# Designing a nanobody against a bacterial toxin

The target, a bacterial toxin: MIANLLEVNQIKLSIQSKKNEVINFLEKLNAILCDNDFNADTDIILIRKKKKKEEEPFSTPYTLLDLDYDVSDVINRLKELTLEEYAETLIDKDDLNPPLLFVFGKELKEKQIYVKVKVKGNRRKHVLCVSFHYAKEKMSFPYA

The starting nanobody, numbered sequentially rather than by an antibody scheme: EVQLVESGGGLVQAGGSLRLSCVASGITLEDAYVAWYRQPPGNERDWVATIYRELTFYADSVKGRFTVSRDNAKNTLYLQMNSLEPEDTATYYCWDFSGDIWGQGTLVTVSS

Modelled complex:
């Protein structure tokens, strides 16, 4: 539980971004990932959060190992994201700068990958990929 | 074309208050994801506060002292700064996420 609760008294804050907001986010995401000067060591951070044993199959470390993915594979999947794959927008209670995390679902080999991502920085922007793991529950896509 | 114009900066003594304004054109602030940042002399820009729809968010350093708000009829973003400290001395900018547009900034100097 965060000491600084948001104005809405919810444990998990979820909103639905407008189509143009999702499109704008994807444009910013791809502007970073497709830049001729893109450097994977500085311009993307992939959070490898471990989970409890019963939820381990839905963790980023497990998913990457099971897929045999490195960071370049994750980058390629992020470049492929579309408006139709958008699921929801979450308030990032751990990092309010910026506060919005965009959630997408990507189909791979009959499984869905839960992708949670934001763009950070003001001068040199970078991608923060907070989640890239098998979805625990079937995802819904408001613009599909 | 999106434009953001900050105003309201000035010299104020510690413990005082100021209200900054950011007048927007080319976007409708009611629908926008907009923020205040500040740049202390010789330092990087630091996030201060964000407003998006009815949600507001604050950096820990300003929580309880600063309030971000919006007047939709005037298409203007405000930052009310109370209990000012010398460490609040900075150039304050408003920023639009969608267009990645910054204003020119307004200088706030807090004297001890």

All structures and binding changes described here were computed, not measured.

## Mutant 1

Changing tyrosine 33 and phenylalanine 57 to arginine in the nanobody gave a far poorer predicted binder than the starting design. Binder Tyr33 had rested on target Pro99 and Leu100, and binder Phe57 on target Ile91 and Pro99. The mutant had no reliable pose. Charged side chains probably suited this nonpolar patch badly, though neither substitution could be blamed alone.

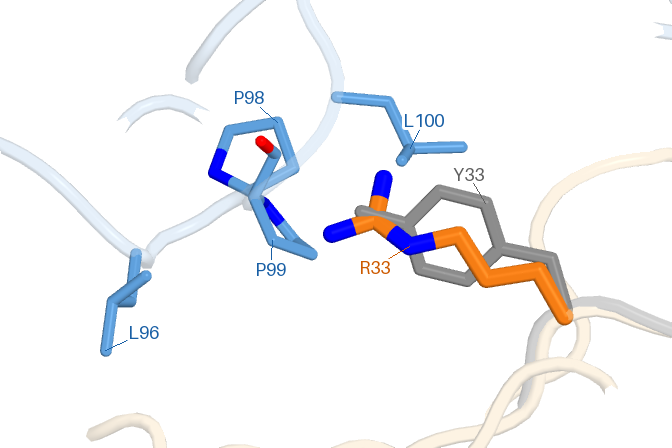
Tyrosine 33 to arginine is overlaid on the earlier pose, with the old side chain gray, the new one orange, and target Leu96, Pro98, Pro99 and Leu100 blue. Only one of the repeated predictions is pictured each time, with dashes for its possible hydrogen bonds; the discussion ignores those that don't recur across predictions.

## Mutant 2

Switching phenylalanine 57 to tyrosine was predicted to leave the starting design a much weaker binder. The original ring lay against target Ile91 and Pro99, and with just a hydroxyl added, the nanobody could no longer be placed with confidence. The site may have lacked room or a hydrogen-bond partner for that group.

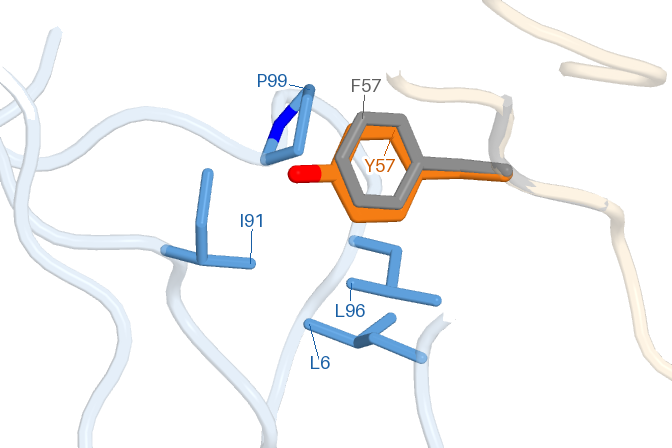
Phenylalanine 57 to tyrosine is overlaid on the earlier pose beside target Leu6, Ile91, Leu96 and Pro99.

## Mutant 3

A mutant of the starting design combined glutamate 54 to glycine with glycine 99 to glutamine, and it was the stronger binder in the prediction. Binder position 54, in CDR2, had no lasting target contact before or after. In CDR3, Gly99 had grazed target Lys28, while Gln99 found no regular partner. Binder Tyr52 gained a hydrogen bond to target Ser17, but contacts at the substituted positions did not explain the improvement. This became the best design so far.

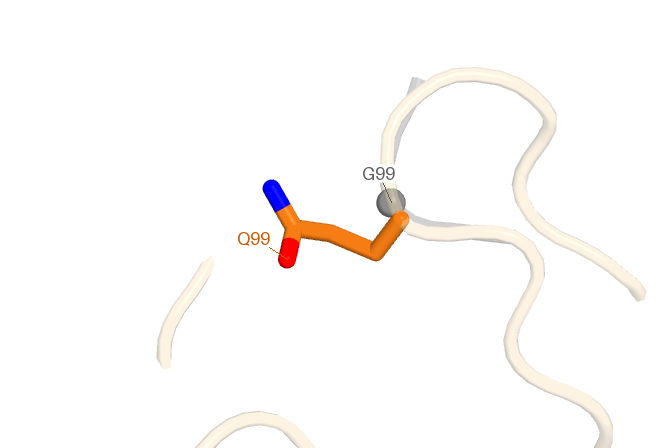
Glycine 99 to glutamine is shown, with no target residue near enough to draw.

## Mutant 4

Tyrosine 33 to glycine with serine 98 to threonine gave a poorer predicted binder than the best design so far. Gly33 lost the ring's contacts with target Pro99 and Leu100. Binder Ser98 had hydrogen-bonded to target Asn24, whereas Thr98 only brushed target Glu21. The nanobody also moved: its Phe57 left target Pro99, and its Phe97 traded target Phe25 and Lys28 for Leu100. Losing the ring may have removed a support, although the threonine could also have contributed.

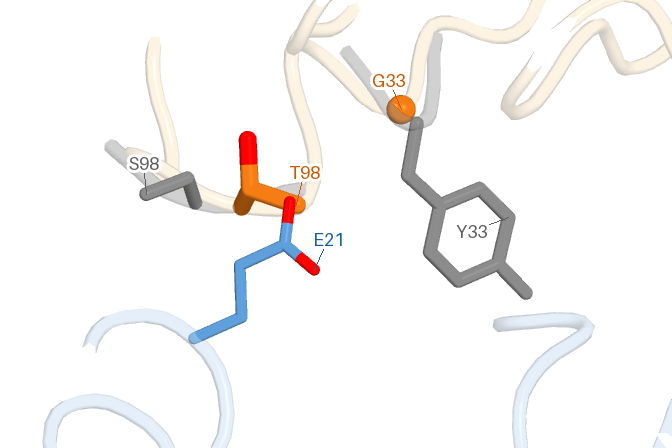
Serine 98 to threonine and tyrosine 33 to glycine are shown with target Glu21, the old binder overlaid on the new pose.

## Mutant 5

Changing tyrosine 52 to glutamate and glycine 54 to phenylalanine was expected to weaken binding greatly relative to the best design so far. Binder Tyr52 had nestled against target Ile15, Glu21 and Leu100, hydrogen-bonding to Ser17 and Glu21, while binder Gly54 had no stable partner. No dependable pose emerged. Repulsion between the new glutamate and target Glu21 was a plausible cause, but the added bulk at 54 was not tested separately.

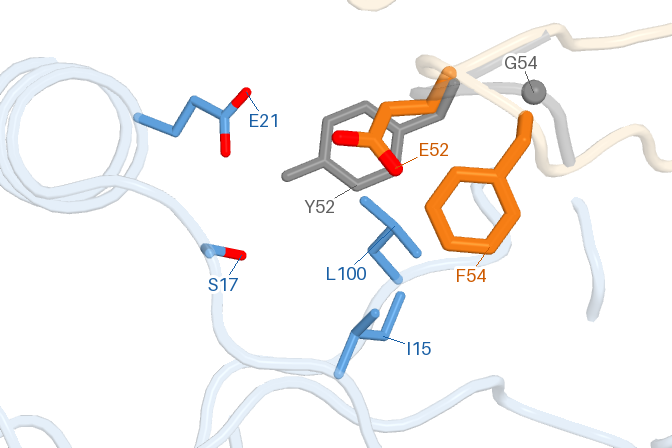
Tyrosine 52 to glutamate and glycine 54 to phenylalanine are overlaid on the earlier pose near target Ile15, Ser17, Glu21 and Leu100.

## Mutant 6

Built from the best design so far, the mutant with leucine 55 to phenylalanine and threonine 56 to valine was by far the stronger predicted binder. Binder Leu55 had touched only target Ile15, but Phe55 reached across a hydrophobic cluster of target Leu6, Val8, Leu13 and Ile15. Where Thr56 had made no lasting contact, Val56 lay against target Glu7 and formed backbone-to-backbone hydrogen bonds with target Leu6 and Val8.

Nearby, binder Gly54 paired its backbone with that of target Leu6, binder Ile51 met target Leu5, and binder Tyr33 hydrogen-bonded to the backbone of target Leu100. Binder Phe97 lost target Phe25, and binder Ser98 lost its bond to target Asn24. The larger ring and valine's preference for extended backbones may together have helped CDR2 pair with the target's N-terminal segment like a strand. Both substitutions were carried forward.

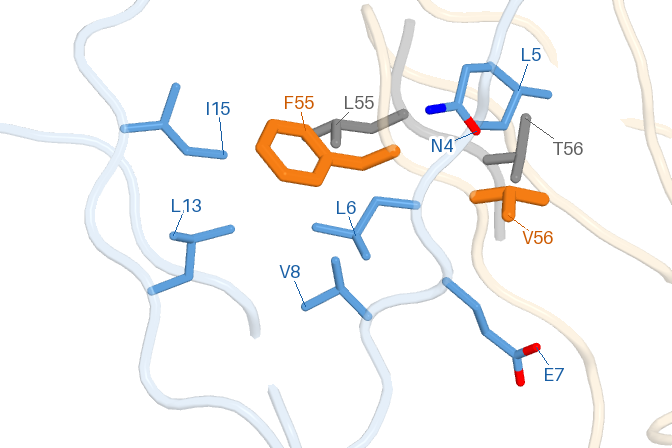
Leucine 55 to phenylalanine and threonine 56 to valine are shown with target Asn4 through Val8, Leu13 and Ile15.

## Mutant 7

Arginine 53 to glutamate with valine 56 to threonine produced a far poorer modelled binder than the best design so far. Binder Arg53 had formed a salt bridge with target Glu21 and a hydrogen bond to the backbone of target Gln16, while binder Val56 held the N-terminal segment. The mutant could not be placed reliably. Reversing the charge probably turned attraction into repulsion, and threonine may also have loosened the backbone pairing.

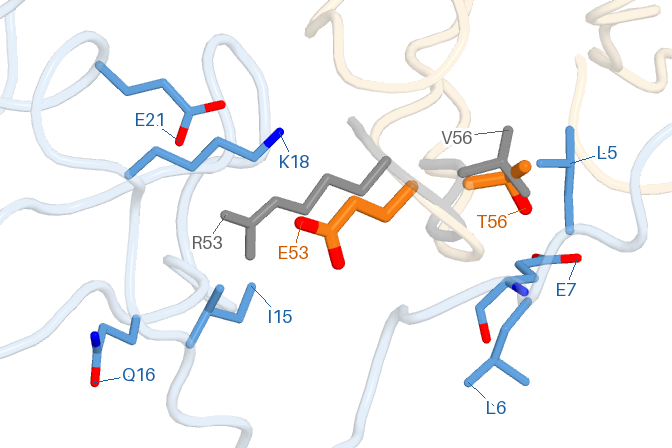
Arginine 53 to glutamate and valine 56 to threonine are overlaid on the earlier pose near target Leu6, Glu7, Gln16 and Glu21.

## Mutant 8

Changing arginine 53 to leucine and glycine 54 to proline was predicted to make the best design so far a much weaker binder. The resulting pose was too uncertain to read. Chemically, leucine could not replace arginine's polar links to target Gln16 and Glu21. Proline, rigid and lacking an amide hydrogen, might also have disturbed the backbone bond between binder position 54 and target Leu6.

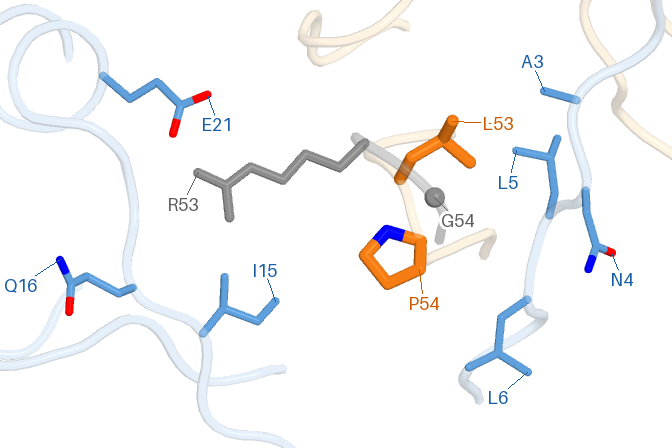
Arginine 53 to leucine and glycine 54 to proline are overlaid on the earlier pose near target Leu5, Leu6, Gln16 and Glu21.

## Mutant 9

Phenylalanine 57 to tyrosine was tried again, now on the best design so far, and the mutant was much the weaker predicted binder. Binder Phe57 by then touched target Val8 as well as Ile91 and Pro99. Tyrosine again yielded no trustworthy pose. The same result in two backgrounds supported the inference that this nonpolar site tolerated a hydroxyl poorly.

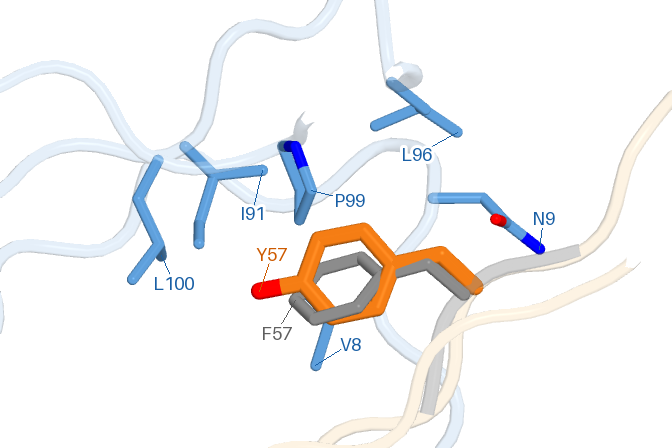
Phenylalanine 57 to tyrosine is overlaid on the earlier pose among target Val8, Ile91, Leu96 and Pro99.

## Mutant 10

Phenylalanine 97 to tyrosine gave a better predicted binder than the best design so far. This CDR3 residue kept its backbone hydrogen bond to target Lys28 and now also leaned on target Pro98, while binder Trp95 gained contact with target Asn122. No new hydrogen bond appeared for the hydroxyl, so the benefit may have come from better seating of the loop. Tyr97 was carried forward.

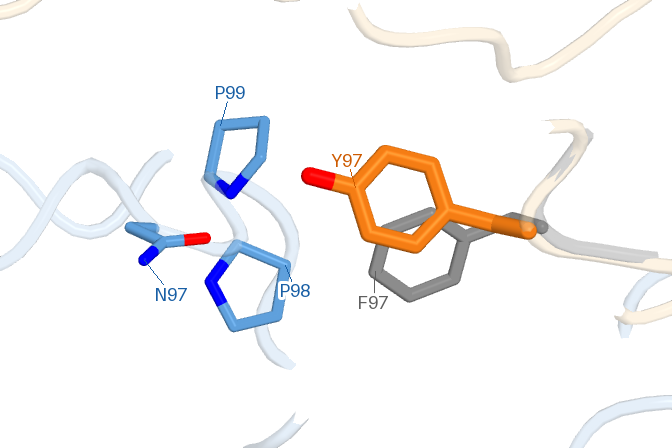
Phenylalanine 97 to tyrosine is shown beside target Asn97, Pro98 and Pro99.

## Mutant 11

Switching phenylalanine 57 to methionine and tryptophan 95 to leucine was expected to leave a weaker binder than the best design so far. Met57 retained the ring's contacts with target Val8, Ile91, Leu96 and Pro99, but Leu95 lost target Asn122. A salt bridge from binder Asp100 to target Lys28 and a backbone bond from binder Val56 to target Val8 appeared without compensating. Flexible methionine may have fitted less snugly, or the lost tryptophan may have mattered more.

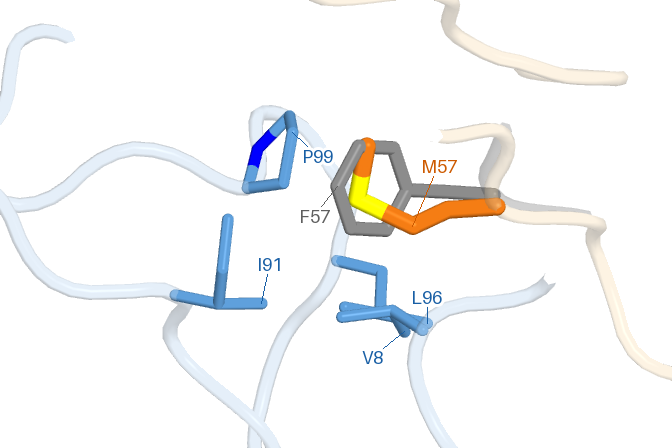
Phenylalanine 57 to methionine is shown among target Val8, Ile91, Leu96 and Pro99.

## Mutant 12

The tyrosine 33 to threonine mutant, built from the best design so far, was the weaker binder in the prediction. Binder Tyr33 had covered target Pro99 and Leu100 and hydrogen-bonded to the latter's backbone. Threonine kept none of this, probably because it was too short. Binder Ser98 gained a hydrogen bond to target Asn24, while binder Trp95 lost target Asn122. This single substitution isolated the value of Tyr33.

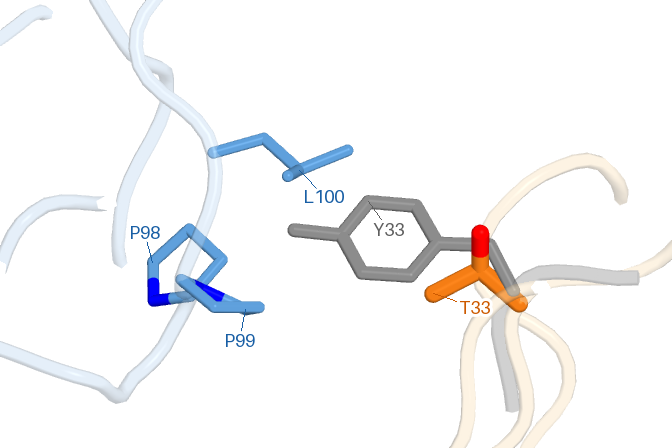
Tyrosine 33 to threonine is shown beside target Pro98, Pro99 and Leu100.

## Mutant 13

Arginine 53 to leucine with valine 56 to threonine gave a far poorer computed binder than the best design so far. Leu53 lost the links to target Gln16 and Glu21 and merely skimmed target Ile15. Thr56 gave up valine's hold on target Leu5, Leu6 and Glu7. Binder Ile51 also lost target Leu5, and binder Gly54 and Phe55 lost target Leu6. Both the missing salt bridge and the loosened N-terminal segment probably contributed.

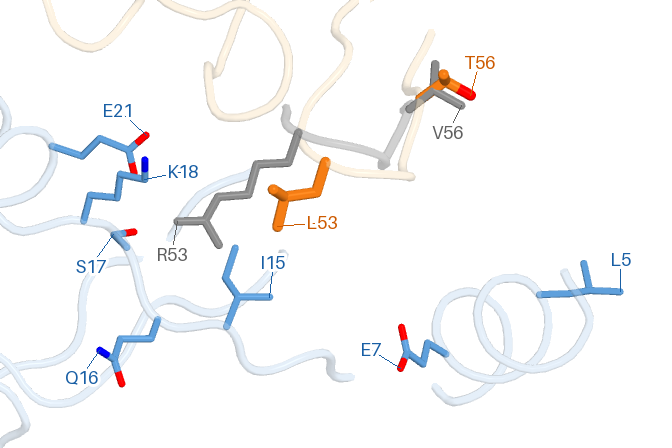
Arginine 53 to leucine and valine 56 to threonine are shown with target Leu5, Glu7, Ile15, Gln16 and Glu21.

## Mutant 14

Changing glycine 54 to glutamate and valine 56 to isoleucine was predicted to weaken binding relative to the best design so far. Both positions kept their backbone bonds to target Leu6. Ile56 stayed on target Leu5 and added a backbone bond to target Val8, but left target Glu7. Binder Asn72 gained a backbone bond to target Met1, while binder Thr50 and Trp95 lost target Pro99 and Asn122, respectively. These mixed changes did not clearly explain the decline.

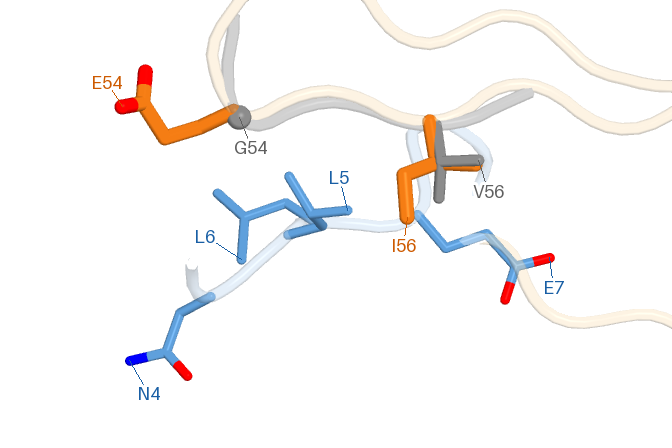
Valine 56 to isoleucine and glycine 54 to glutamate are shown along target Asn4, Leu5, Leu6 and Glu7.

## Mutant 15

Made from the best design so far, the aspartate 31 to asparagine mutant was much the weaker modelled binder. In CDR1, a salt bridge to target Lys18 became an ordinary hydrogen bond. Binder Tyr33, Phe57 and Trp95 also lost target Pro99, Leu96 and Asn122, respectively. Because the two side chains were nearly the same size, the missing negative charge was the likely cause.

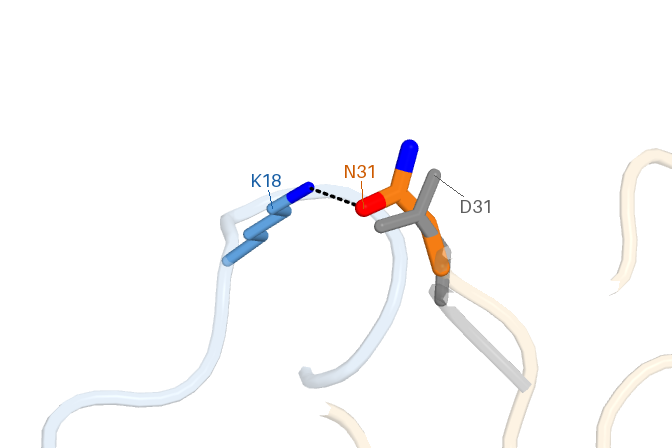
Aspartate 31 to asparagine is shown beside target Lys18.

## Mutant 16

Tyrosine 52 to leucine with valine 56 to phenylalanine gave a far poorer predicted binder than the best design so far. Leu52 kept target Ile15 but lost Glu21 and Leu100, and Phe56 had no lasting hold on the target. The nanobody shifted, breaking the salt bridge from its Asp31 to target Lys18 and pulling its Tyr33 and Thr50 off target Pro99. New contacts with target Lys18, Pro98 and Asn122 did not compensate. Leucine lacked the hydrogen-bonding hydroxyl, and phenylalanine may have been too bulky for the backbone pairing.

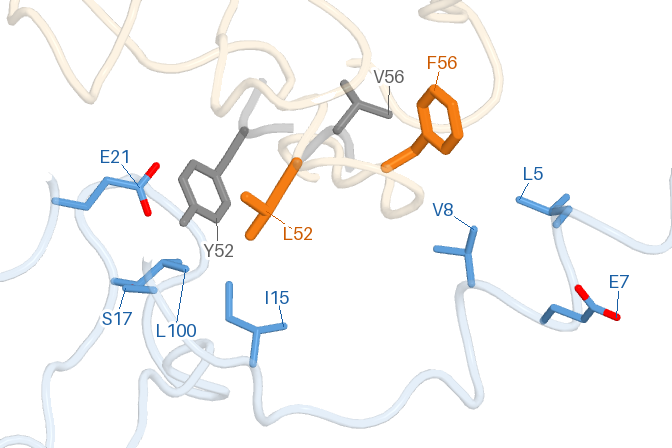
Tyrosine 52 to leucine and valine 56 to phenylalanine are shown with target Leu5, Glu7, Ile15, Glu21 and Leu100.

## Mutant 17

Switching phenylalanine 57 to leucine was expected to leave a much weaker binder than the best design so far. The ring had spanned target Val8, Ile91, Leu96 and Pro99, and with leucine no convincing pose was found. Hydrophobicity alone was apparently insufficient, since the site seemed to need phenylalanine's reach and shape too.

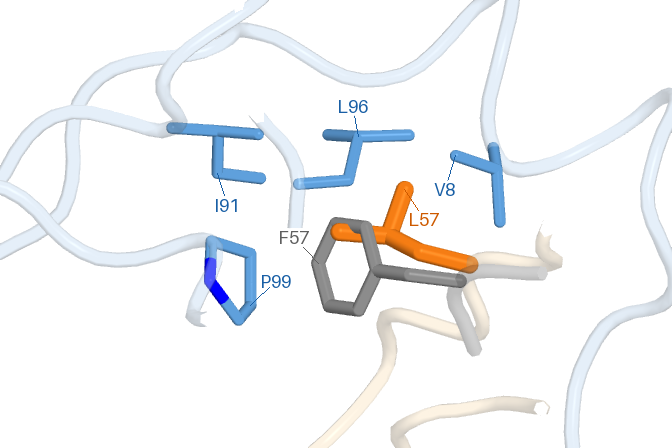
Phenylalanine 57 to leucine is shown with target Val8, Ile91, Leu96 and Pro99.

## Mutant 18

A mutant of the best design so far combined tyrosine 52 to aspartate with arginine 53 to serine, and it was far the weaker predicted binder. Both original residues had bonded to target Glu21, with the ring also covering target Ile15 and Leu100. The mutant's placement was uncertain. Its short side chains probably forfeited those contacts while bringing a negative charge near target Glu21.

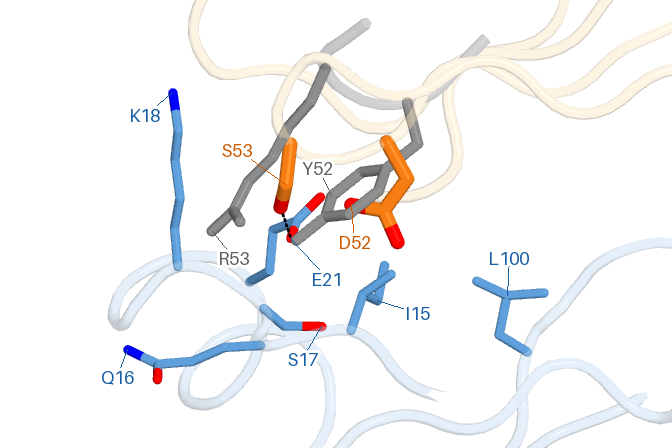
Tyrosine 52 to aspartate and arginine 53 to serine are shown with target Ile15, Gln16, Glu21 and Leu100.

## What this target wants from a binder

The best design overall was mutant 10: EVQLVESGGGLVQAGGSLRLSCVASGITLEDAYVAWYRQPPGNERDWVATIYRGFVFYADSVKGRFTVSRDNAKNTLYLQMNSLEPEDTATYYCWDYSQDIWGQGTLVTVSS

It carried glutamate 54 to glycine, leucine 55 to phenylalanine, threonine 56 to valine, phenylalanine 97 to tyrosine and glycine 99 to glutamine. It was predicted to bind far better than the starting design, through a confidently modelled interface.

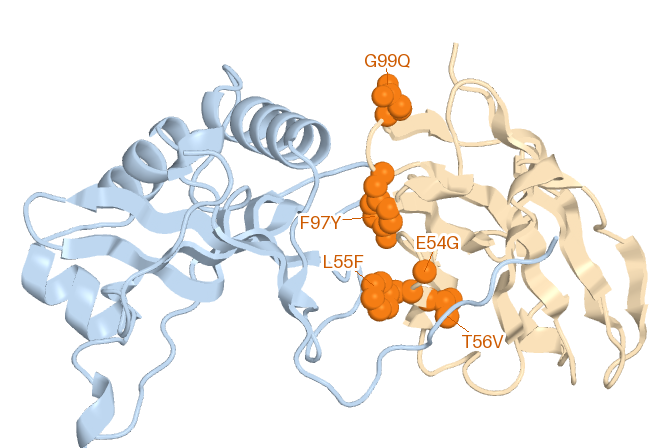
The whole final complex is shown with the target pale blue, the binder pale orange and the side chains that differ from the start as orange spheres.

The predictions favored aromatic side chains on the target's nonpolar surfaces. Single substitutions gave the clearest support to binder Phe57 among target Val8, Ile91, Leu96 and Pro99, binder Tyr33 over target Pro99 and Leu100, and binder Tyr97 beside target Pro98.

They also favored matched polar groups: a negative Asp31 facing target Lys18 and, on the evidence of paired substitutions only, a hydrogen-bonding Tyr52 and a positive Arg53 facing target Glu21. The largest predicted gain came from binder Phe55 and Val56 together, next to Gly54, which covered the target's hydrophobic cluster and paired with its N-terminal backbone. Binder Gln99 had no demonstrated role of its own.

The predictions disfavored a hydroxyl or a smaller branched side chain at binder position 57, a short residue at 33 and a neutral amide at 31. Mutants that replaced Tyr52, Arg53 or Val56 also fared worse, so acidic residues near target Glu21 and polar or bulkier residues at binder position 56 appeared best avoided.